Scientist: The target is a putative pterin-4-alpha-carbinolamine dehydratase from Pseudomonadota.

Target sequence: MIVDGLNIENEIPLWVLEGKTIQREFVFKNFKQAFEFMTLCAGYAEEIDHHPDWSNSWNKVSVSLSTHSAGALTKLDIQLAKAMDAFASQVSPN

Starting antibody Fv: VH: QITLKESGPTLVKPTQTLTLTCTFSGFSSTKSLPLVSWIRQPPGKALEWLALIWYNDTKFNNPSLKSRLTVTKDTSKNQVVLTMTNMDPVDTATYYCARDLGFIPLDYWGQGTLVTVSS VL: DIQMTQSPSSLSTSVGDRVTITCRASQGISKKLAWYQQKPGKAPKLLIYEATTLESGVASRFSGSGSGTDFTFTISSLQPEDVATYFCQQSLQNISTFGQGTKLEIK

Modelled complex:
């Protein structure tokens, strides 16, 4: 699927396309890492003014991204997904 | 809105220690300190990456300069500090700090500061 | 340590021409490759990251391609304002290396 000229399967291969959303579950070693991840993501989400639908249970963070104002996926969803993938790697490098 | 500015001495003598400060400025001072890299460029020459510090104090240094470099941060002041020991005339360069998110590297740069090392 | 070999070191061409600059990594870096433009007396400006993705606000005449070890930067139609030095950068494993730079001039 191409979104704003970007191939989702190539750009964010760890995310699952489901209707008009992309989804990923992040699993960390413990709650401290999960919350650290969410803190980094929150800072970036505020910077680009694009926010996830997400939840946290102990060491897991479930994320769903979409652009409600567009009624579809946009470049911002892909950009935030890439940020989340990178922040997860920084919190848990292995 | 994110801006970076380098500050510190513009002239140092050989063998001295250089200390440079990178300050973020702007109204959007979120509590998350951006990830910061230091880069230098000798006059008329290529860019050379020096060091990277992450939000959690994880640090990466250029292997060829590793023993000379120290990077620290002060999140309360939105500052990252580079210390470089045993300066030599070949270290004369413009020094930059830049934000480095990893997935988007070096997307905001400071204006740079020229540091001259002369005896 | 990953070396980046950038070529050519300088290039002089005409407005409207297609410009191609290449970077070769000494080992595979996947798509961890960025391109920067630097005008005299200014800080570098990010143009392309992840080998192919244009940074926001960058003109569409700029493009990047490649993966692994061989990367190409293209200006489809050279404009007067594109006179600058261009650098590639690899950032695999959070250790960065820049290419030597390509000075682009207009005939």
């Amino acid at each position: 699927m191409i979104v704003d000229g970007l191939n989702i399967e190539n750009e964010i291969p760890l995310w699952v396309l489901e209707g008009k959303t992309i989804q990923r579950e992040f699993v960390f070693k413990n709650f401290k890492q999960a919350f650290e991840f969410m803190t980094l993501c929150a800072g970036y989400a505020e910077e680009i003014d694009h926010h996830p639908d997400w939840s946290n249970s102990w060491n897991k963070v479930s994320v769903s991204l979409s652009t409600h104002s567009a009624g579809a996926l946009t470049k911002l969803d892909i950009q935030l997904a890439k940020a989340m993938d990178a922040f997860a790697s920084q919190v848990s490098p292995n | 809105q994110i801006t970076l500015k380098e500050s510190g001495p513009t002239l140092v003598k050989p063998t001295q220690t250089l200390t440079l400060t990178c300050t973020f400025s702007g109204f959007s001072s979120t509590k998350s300190l951006p990830l910061v890299s230091w880069i230098r460029q000798p006059p008329g020459k290529a860019l050379e990456w020096l060091a990277l510090i992450w939000y959690n104090d994880t640090k990466f240094n250029n292997p060829s300069l590793k023993s000379r470099l120290t990077v620290t941060k002060d999140t309360s002041k939105n500052q990252v500090v580079l210390t470089m020991t045993n300066m030599d005339p070949v270290d004369t360069a413009t020094y930059y700090c830049a934000r480095d998110l990893g997935f988007i590297p070096l997307d905001y740069w400071g204006q740079g500061t020229l540091v001259t090392v002369s005896s | 340590d990953i070396q980046m070999t950038q070529s050519p070191s300088s290039l002089s061409t005409s407005v409207g021409d297609r410009v191609t600059i290449t970077c070769r990594a000494s080992q595979g870096i996947s798509k961890k490759l960025a391109w920067y433009q630097q005008k005299p007396g200014k800080a570098p400006k990010l143009l392309i990251y992840e080998a192919t993705t244009l940074e926001s606000g960058v003109a569409s005449r700029f493009s990047g391609s490649g993966s692994g070890t061989d990367f190409t930067f293209t200006i489809s139609s050279l404009q007067p304002e594109d006179v600058a030095t261009y650098f590639c950068q690899q950032s695999l494993q959070n250790i960065s290396t820049f290419g030597q730079g390509t000075k682009l001039e207009i005939k």

All structures and outcomes here are computed predictions, not measurements.

With each chain numbered sequentially, H: marking heavy, L: light and no prefix the target, how does H:F103E in CDR-H3 fare?

Colleague: It ranks far worse than the start, which remains the incumbent. The phenylalanine rests against Y44, K82, A83, A86 and F87, whereas with glutamate the antibody cannot be placed reliably. A charge probably suits this largely nonpolar helical patch poorly.

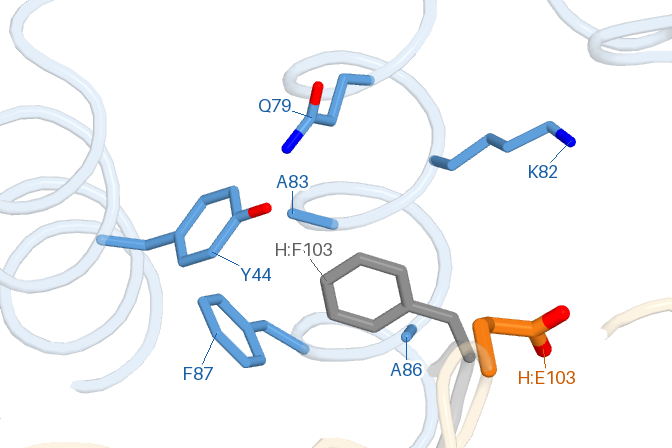
H:F103E overlaid on the earlier pose, with the old side chain gray, the new one orange, and target Y44, Q79, K82, A83, A86 and F87 blue. The close-ups each come from a single predicted structure, whose polar contacts are dashed; the text goes by what most predictions agree on, which may be fewer bonds.

Scientist: What about H:L35N in CDR-H1?

Colleague: Computed binding goes up, and this candidate becomes the incumbent. Leucine only grazes Q90, but asparagine hydrogen-bonds to it, suggesting that one amide suits another here. Elsewhere, H:N56 gains a hydrogen bond to the Q90 backbone and L:K31 a salt bridge with E11, which may also help.

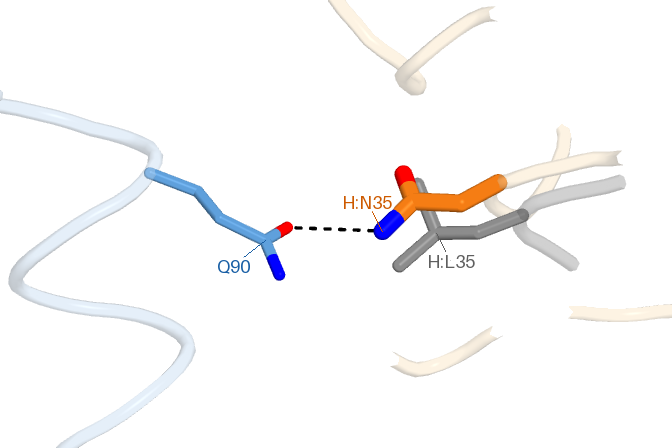
H:L35N beside target Q90.

Scientist: And L:T53S in CDR-L2?

Colleague: It ranks about the same, so the incumbent stays. Threonine brushes K75 and K82, and serine brushes E11 and K82. With such faint contacts, the lost methyl group seems to matter little.

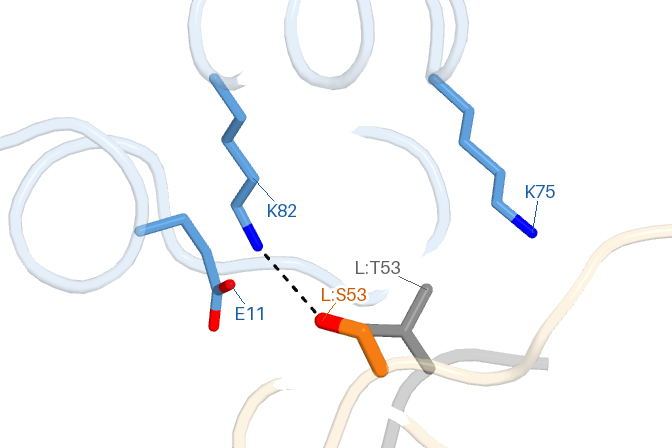
L:T53S with target E11, K75 and K82.

Scientist: What does H:S32Y do in CDR-H1?

Colleague: This candidate is predicted to bind better and is carried forward, with H:N35 retained. Serine has no consistent contact with the target, while tyrosine reaches E36, T39 and L40. Its large ring probably helps by covering helical surface that serine cannot reach.

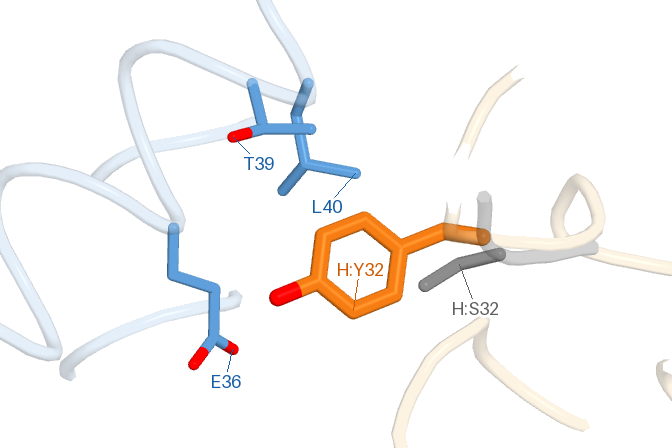
H:S32Y with target E36, T39 and L40.

Scientist: How does L:Q93N in CDR-L3 compare?

Colleague: Computed binding is essentially unchanged, and the substitution is not kept. Neither amide side chain engages the target steadily. A hydrogen bond appears between H:S28 and the G43 backbone, but brings no evident advantage.

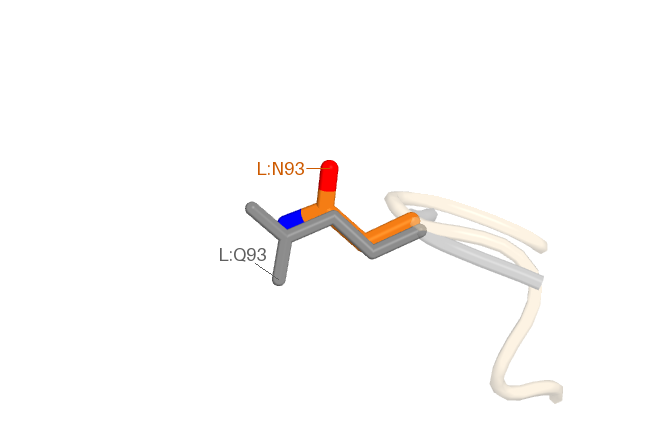
L:Q93N, with no target residue near enough to draw.

Scientist: What happens with L:L54H in CDR-L2?

Colleague: It ranks level with the incumbent, which stays. Leucine and histidine both just skim K75, so this position appears too peripheral for the change in polarity to count.

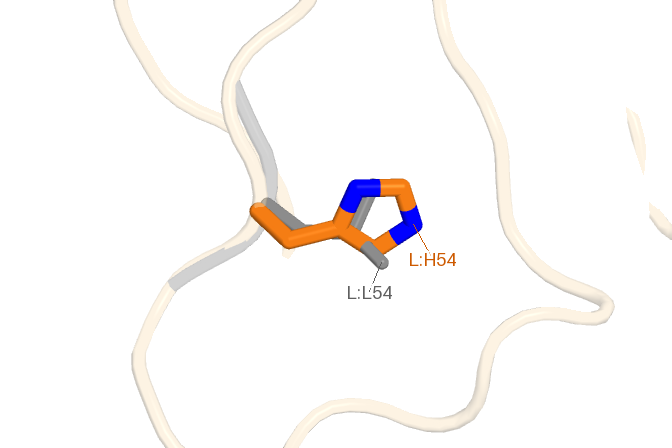
L:L54H, with no target residue in drawing range.

Scientist: And H:R99Y in CDR-H3?

Colleague: Computed binding drops sharply, so arginine stays. Its salt bridge with E47 is lost, and the uncharged tyrosine finds no lasting partner. The antibody also shifts: H:I2 leaves E47, and H:Y32 leaves E36 and T39. New contacts, from H:L33 to T39 and L40 and from H:L101 to F87, do not compensate. The charge pair may help set the whole orientation.

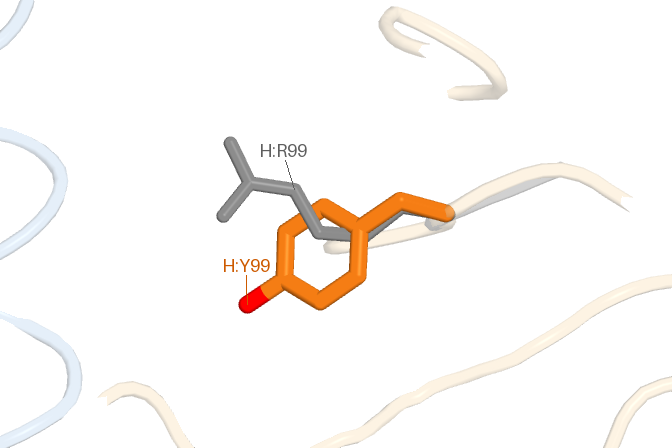
H:R99Y, with the old binder overlaid on the new pose and no target residue near enough to draw.

Scientist: How does H:F103Q fare in the same loop?

Colleague: It is predicted to bind far worse and is set aside. The ring's contacts with Y44, K82, A83 and A86 give way to an uncertain placement of the antibody. Glutamine is neutral, so charge alone is unlikely to explain the glutamate result. Both substitutions remove a broad hydrophobic surface.

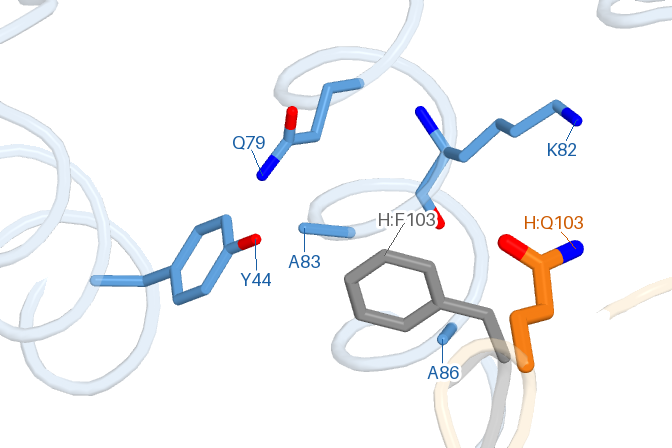
H:F103Q overlaid on the earlier pose, with target Y44, Q79, K82, A83 and A86.

Scientist: What about H:W54R in CDR-H2?

Colleague: That candidate ranks far worse, and the incumbent holds. Both tryptophan and arginine lie against Q90, so the contacts do not explain the drop. A flexible, charged chain may be a poor substitute for a rigid aromatic face.

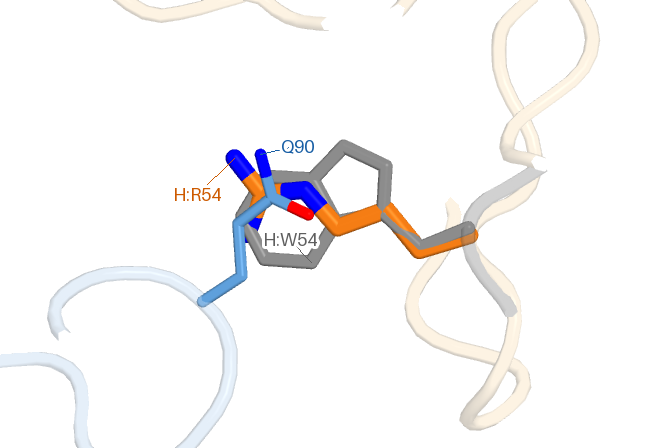
H:W54R beside target Q90.

Scientist: And at the neighboring position, H:Y55S?

Colleague: Computed binding falls steeply, so tyrosine is kept. It hydrogen-bonds to E36 and nestles against E36, L40 and Q90. Serine only grazes L40 and Q90, and the H:L101 backbone also loses its hydrogen bond to Q90. A hydroxyl alone seems insufficient without the ring to carry it to E36 and cover L40.

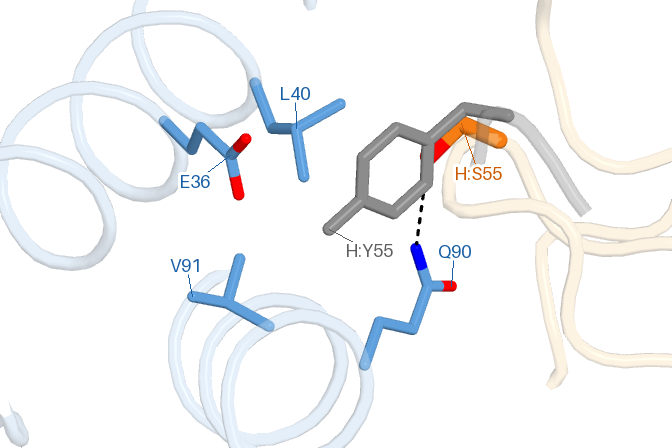
H:Y55S with target E36, L40, Q90 and V91.

Scientist: What does H:W54T do?

Colleague: It ranks worse and is dropped, though the loss is smaller than with arginine. Threonine does not maintain tryptophan's contact with Q90, and the hydrogen bond from H:N35 to Q90 disappears too. The large ring may help hold that glutamine in position for its other partner.

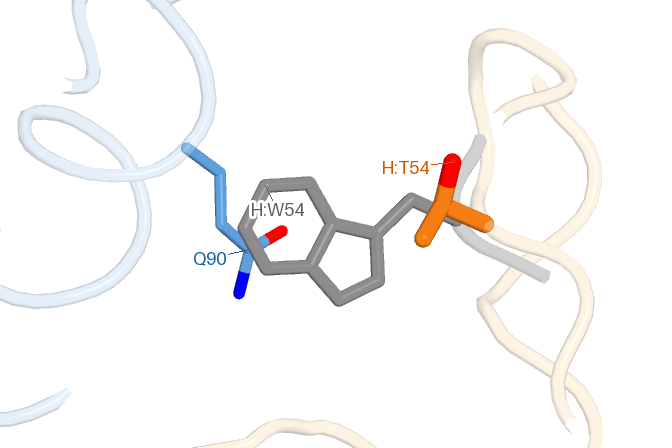
H:W54T beside target Q90.

Scientist: How does H:Y55M compare with the incumbent?

Colleague: It is predicted to bind far worse, so nothing is carried forward. Methionine still meets L40, but lacks tyrosine's hydrogen bond to E36 and its close fit against E36 and Q90. Hydrophobic contact with L40 is apparently only part of what this position supplies.

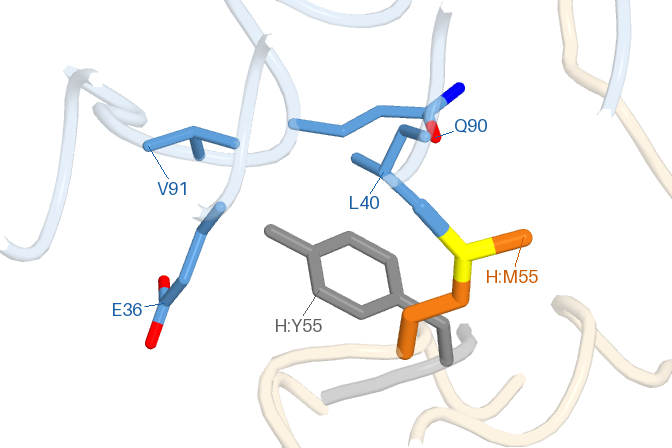
H:Y55M with target E36, L40, Q90 and V91.

Scientist: Back in CDR-L2, what about L:T53A?

Colleague: Computed binding holds steady, and the incumbent remains. Threonine's faint contact with K82 vanishes with alanine. Together with the serine result, this suggests that the side chain contributes little in this incumbent.

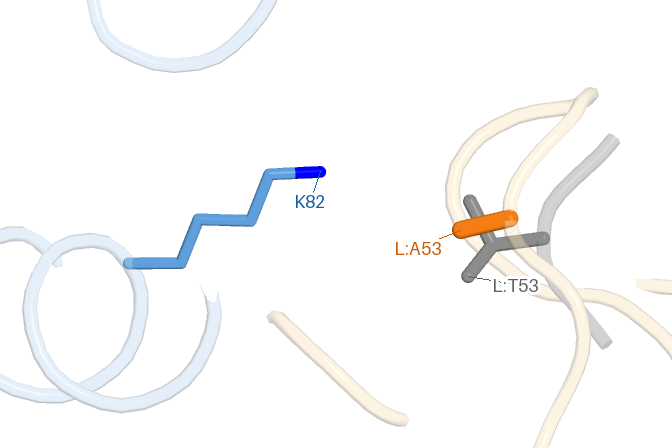
L:T53A beside target K82.

Scientist: And H:F103L in CDR-H3?

Colleague: It ranks far worse, and phenylalanine stays. Where the ring sits against Y44, K82, A83 and A86, leucine yields no dependable arrangement of the complex. Since leucine is also hydrophobic, the patch probably needs the size or flat aromatic shape of phenylalanine.

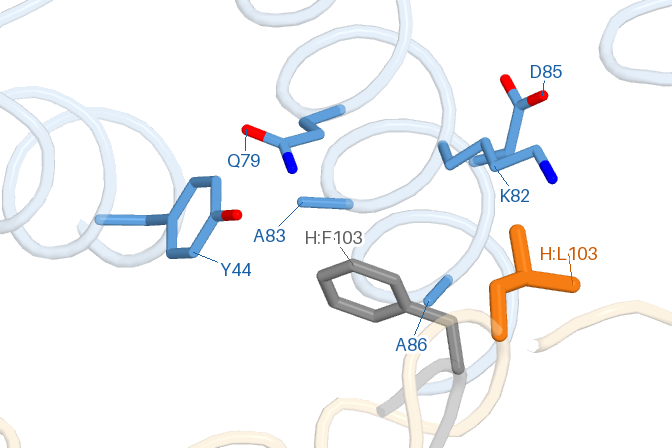
H:F103L with target Y44, Q79, K82, A83, D85 and A86.

Scientist: What comes of L:I95T in CDR-L3?

Colleague: The candidate is predicted to bind about as well as the incumbent and does not replace it. Neither residue makes sustained contact with the target, which may be why a smaller, more polar side chain is tolerated.

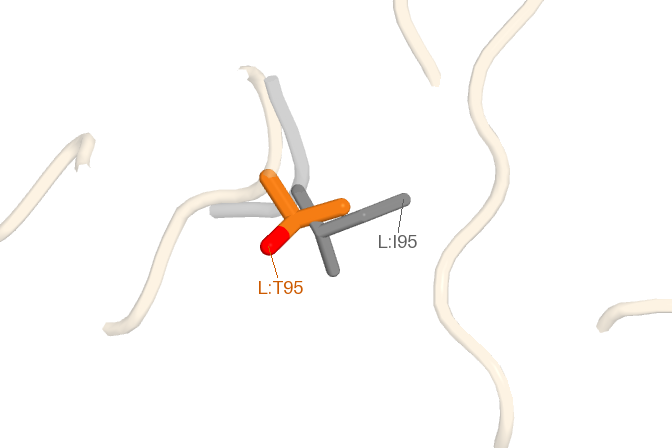
L:I95T, with no target residue close enough to show.

Scientist: How about H:F103G in CDR-H3?

Colleague: Computed binding goes far down, leaving the incumbent in place. Glycine removes the whole side chain that meets Y44, K82, A83 and A86, and the antibody's position again becomes uncertain. Extra loop flexibility could contribute, but loss of the ring is what every substitution here shares.

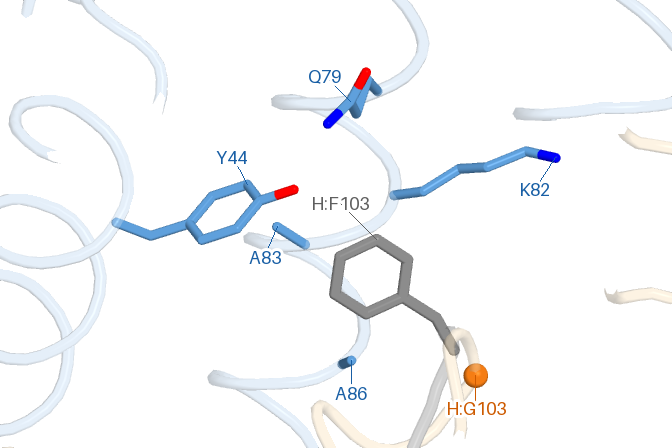
H:F103G overlaid on the earlier pose, with target Y44, Q79, K82, A83 and A86.

Scientist: And H:Y55V in CDR-H2?

Colleague: This one ranks far worse and is not kept. Valine retains contact with L40 but loses Q90 and E36, including the hydrogen bond. H:N56 now meets V91 and H:L101 meets F87, without making up the difference. As with serine and methionine, the likely problem is losing a ring and hydroxyl that work together.

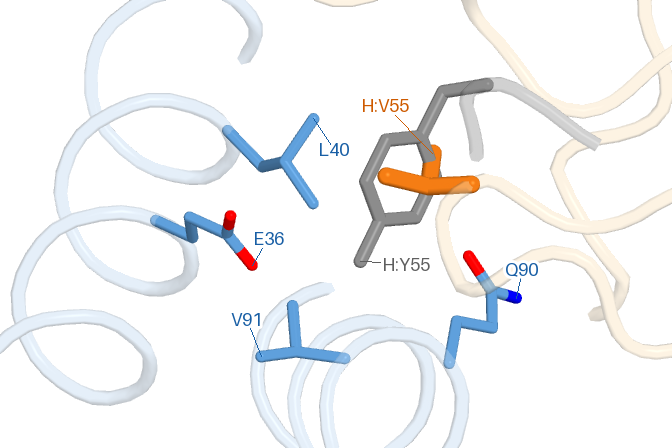
H:Y55V with target E36, L40, Q90 and V91.

Scientist: What does H:L106G do in CDR-H3?

Colleague: Computed binding goes up, making this candidate the incumbent. Neither leucine nor glycine contacts the target consistently, but L:T52 gains a hydrogen bond to E11 and L:T53 one to K82. The benefit looks indirect: removing bulk or freeing the loop's backbone may let the light chain settle against the target.

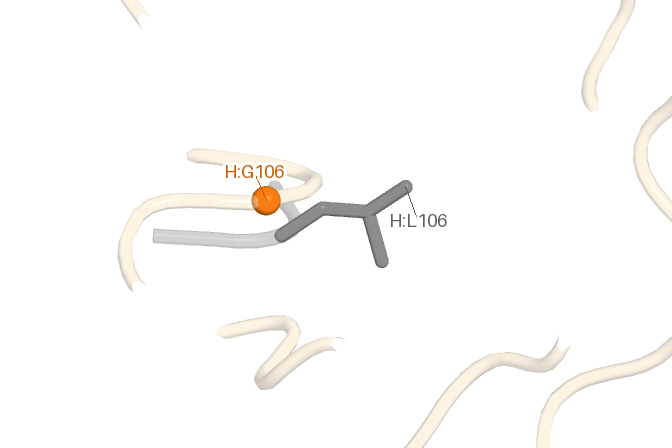
H:L106G, with no target residue near enough to draw.

Scientist: Which candidate ranks best overall?

Colleague: The one carrying H:L35N, H:S32Y and H:L106G. It is predicted to bind far better than the start, with a confidently modelled interface.

Its sequence: VH: QITLKESGPTLVKPTQTLTLTCTFSGFSSTKYLPNVSWIRQPPGKALEWLALIWYNDTKFNNPSLKSRLTVTKDTSKNQVVLTMTNMDPVDTATYYCARDLGFIPGDYWGQGTLVTVSS VL: DIQMTQSPSSLSTSVGDRVTITCRASQGISKKLAWYQQKPGKAPKLLIYEATTLESGVASRFSGSGSGTDFTFTISSLQPEDVATYFCQQSLQNISTFGQGTKLEIK

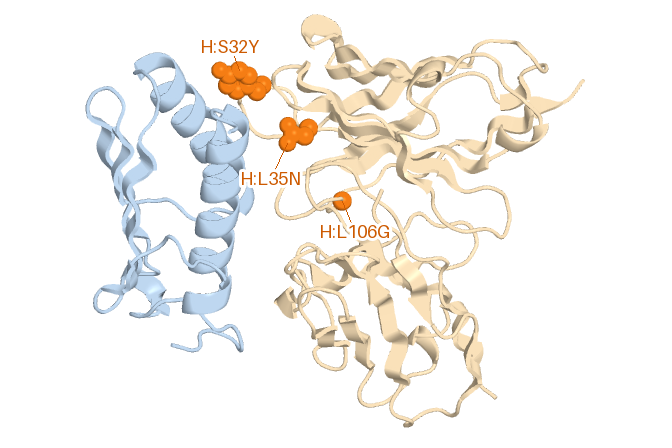
The whole final complex, with the target pale blue, the binder pale orange and the side chains that differ from the start as orange spheres.

Scientist: So what does this target want from a binder?

Colleague: The predictions favor aromatic side chains against its helices: phenylalanine at H:103 on Y44, K82, A83 and A86, tyrosine at H:55 covering L40 and hydrogen-bonding to E36, and tyrosine at H:32 over E36, T39 and L40. Around Q90, they favor tryptophan at H:54 with a hydrogen-bonding asparagine at H:35. Opposite E47, they favor the positive charge of arginine at H:99.

Glycine ranks better than leucine at H:106, perhaps by helping polar light-chain residues reach E11 and K82. The substitutions at L:53, L:54, L:93 and L:95 make little difference, though those at L:53 predate its hydrogen bond to K82.

The predictions argue against giving up the charge at H:99 or the rings at H:54, H:55 and H:103. At H:55 and H:103, even the hydrophobic replacements tried send computed binding sharply down.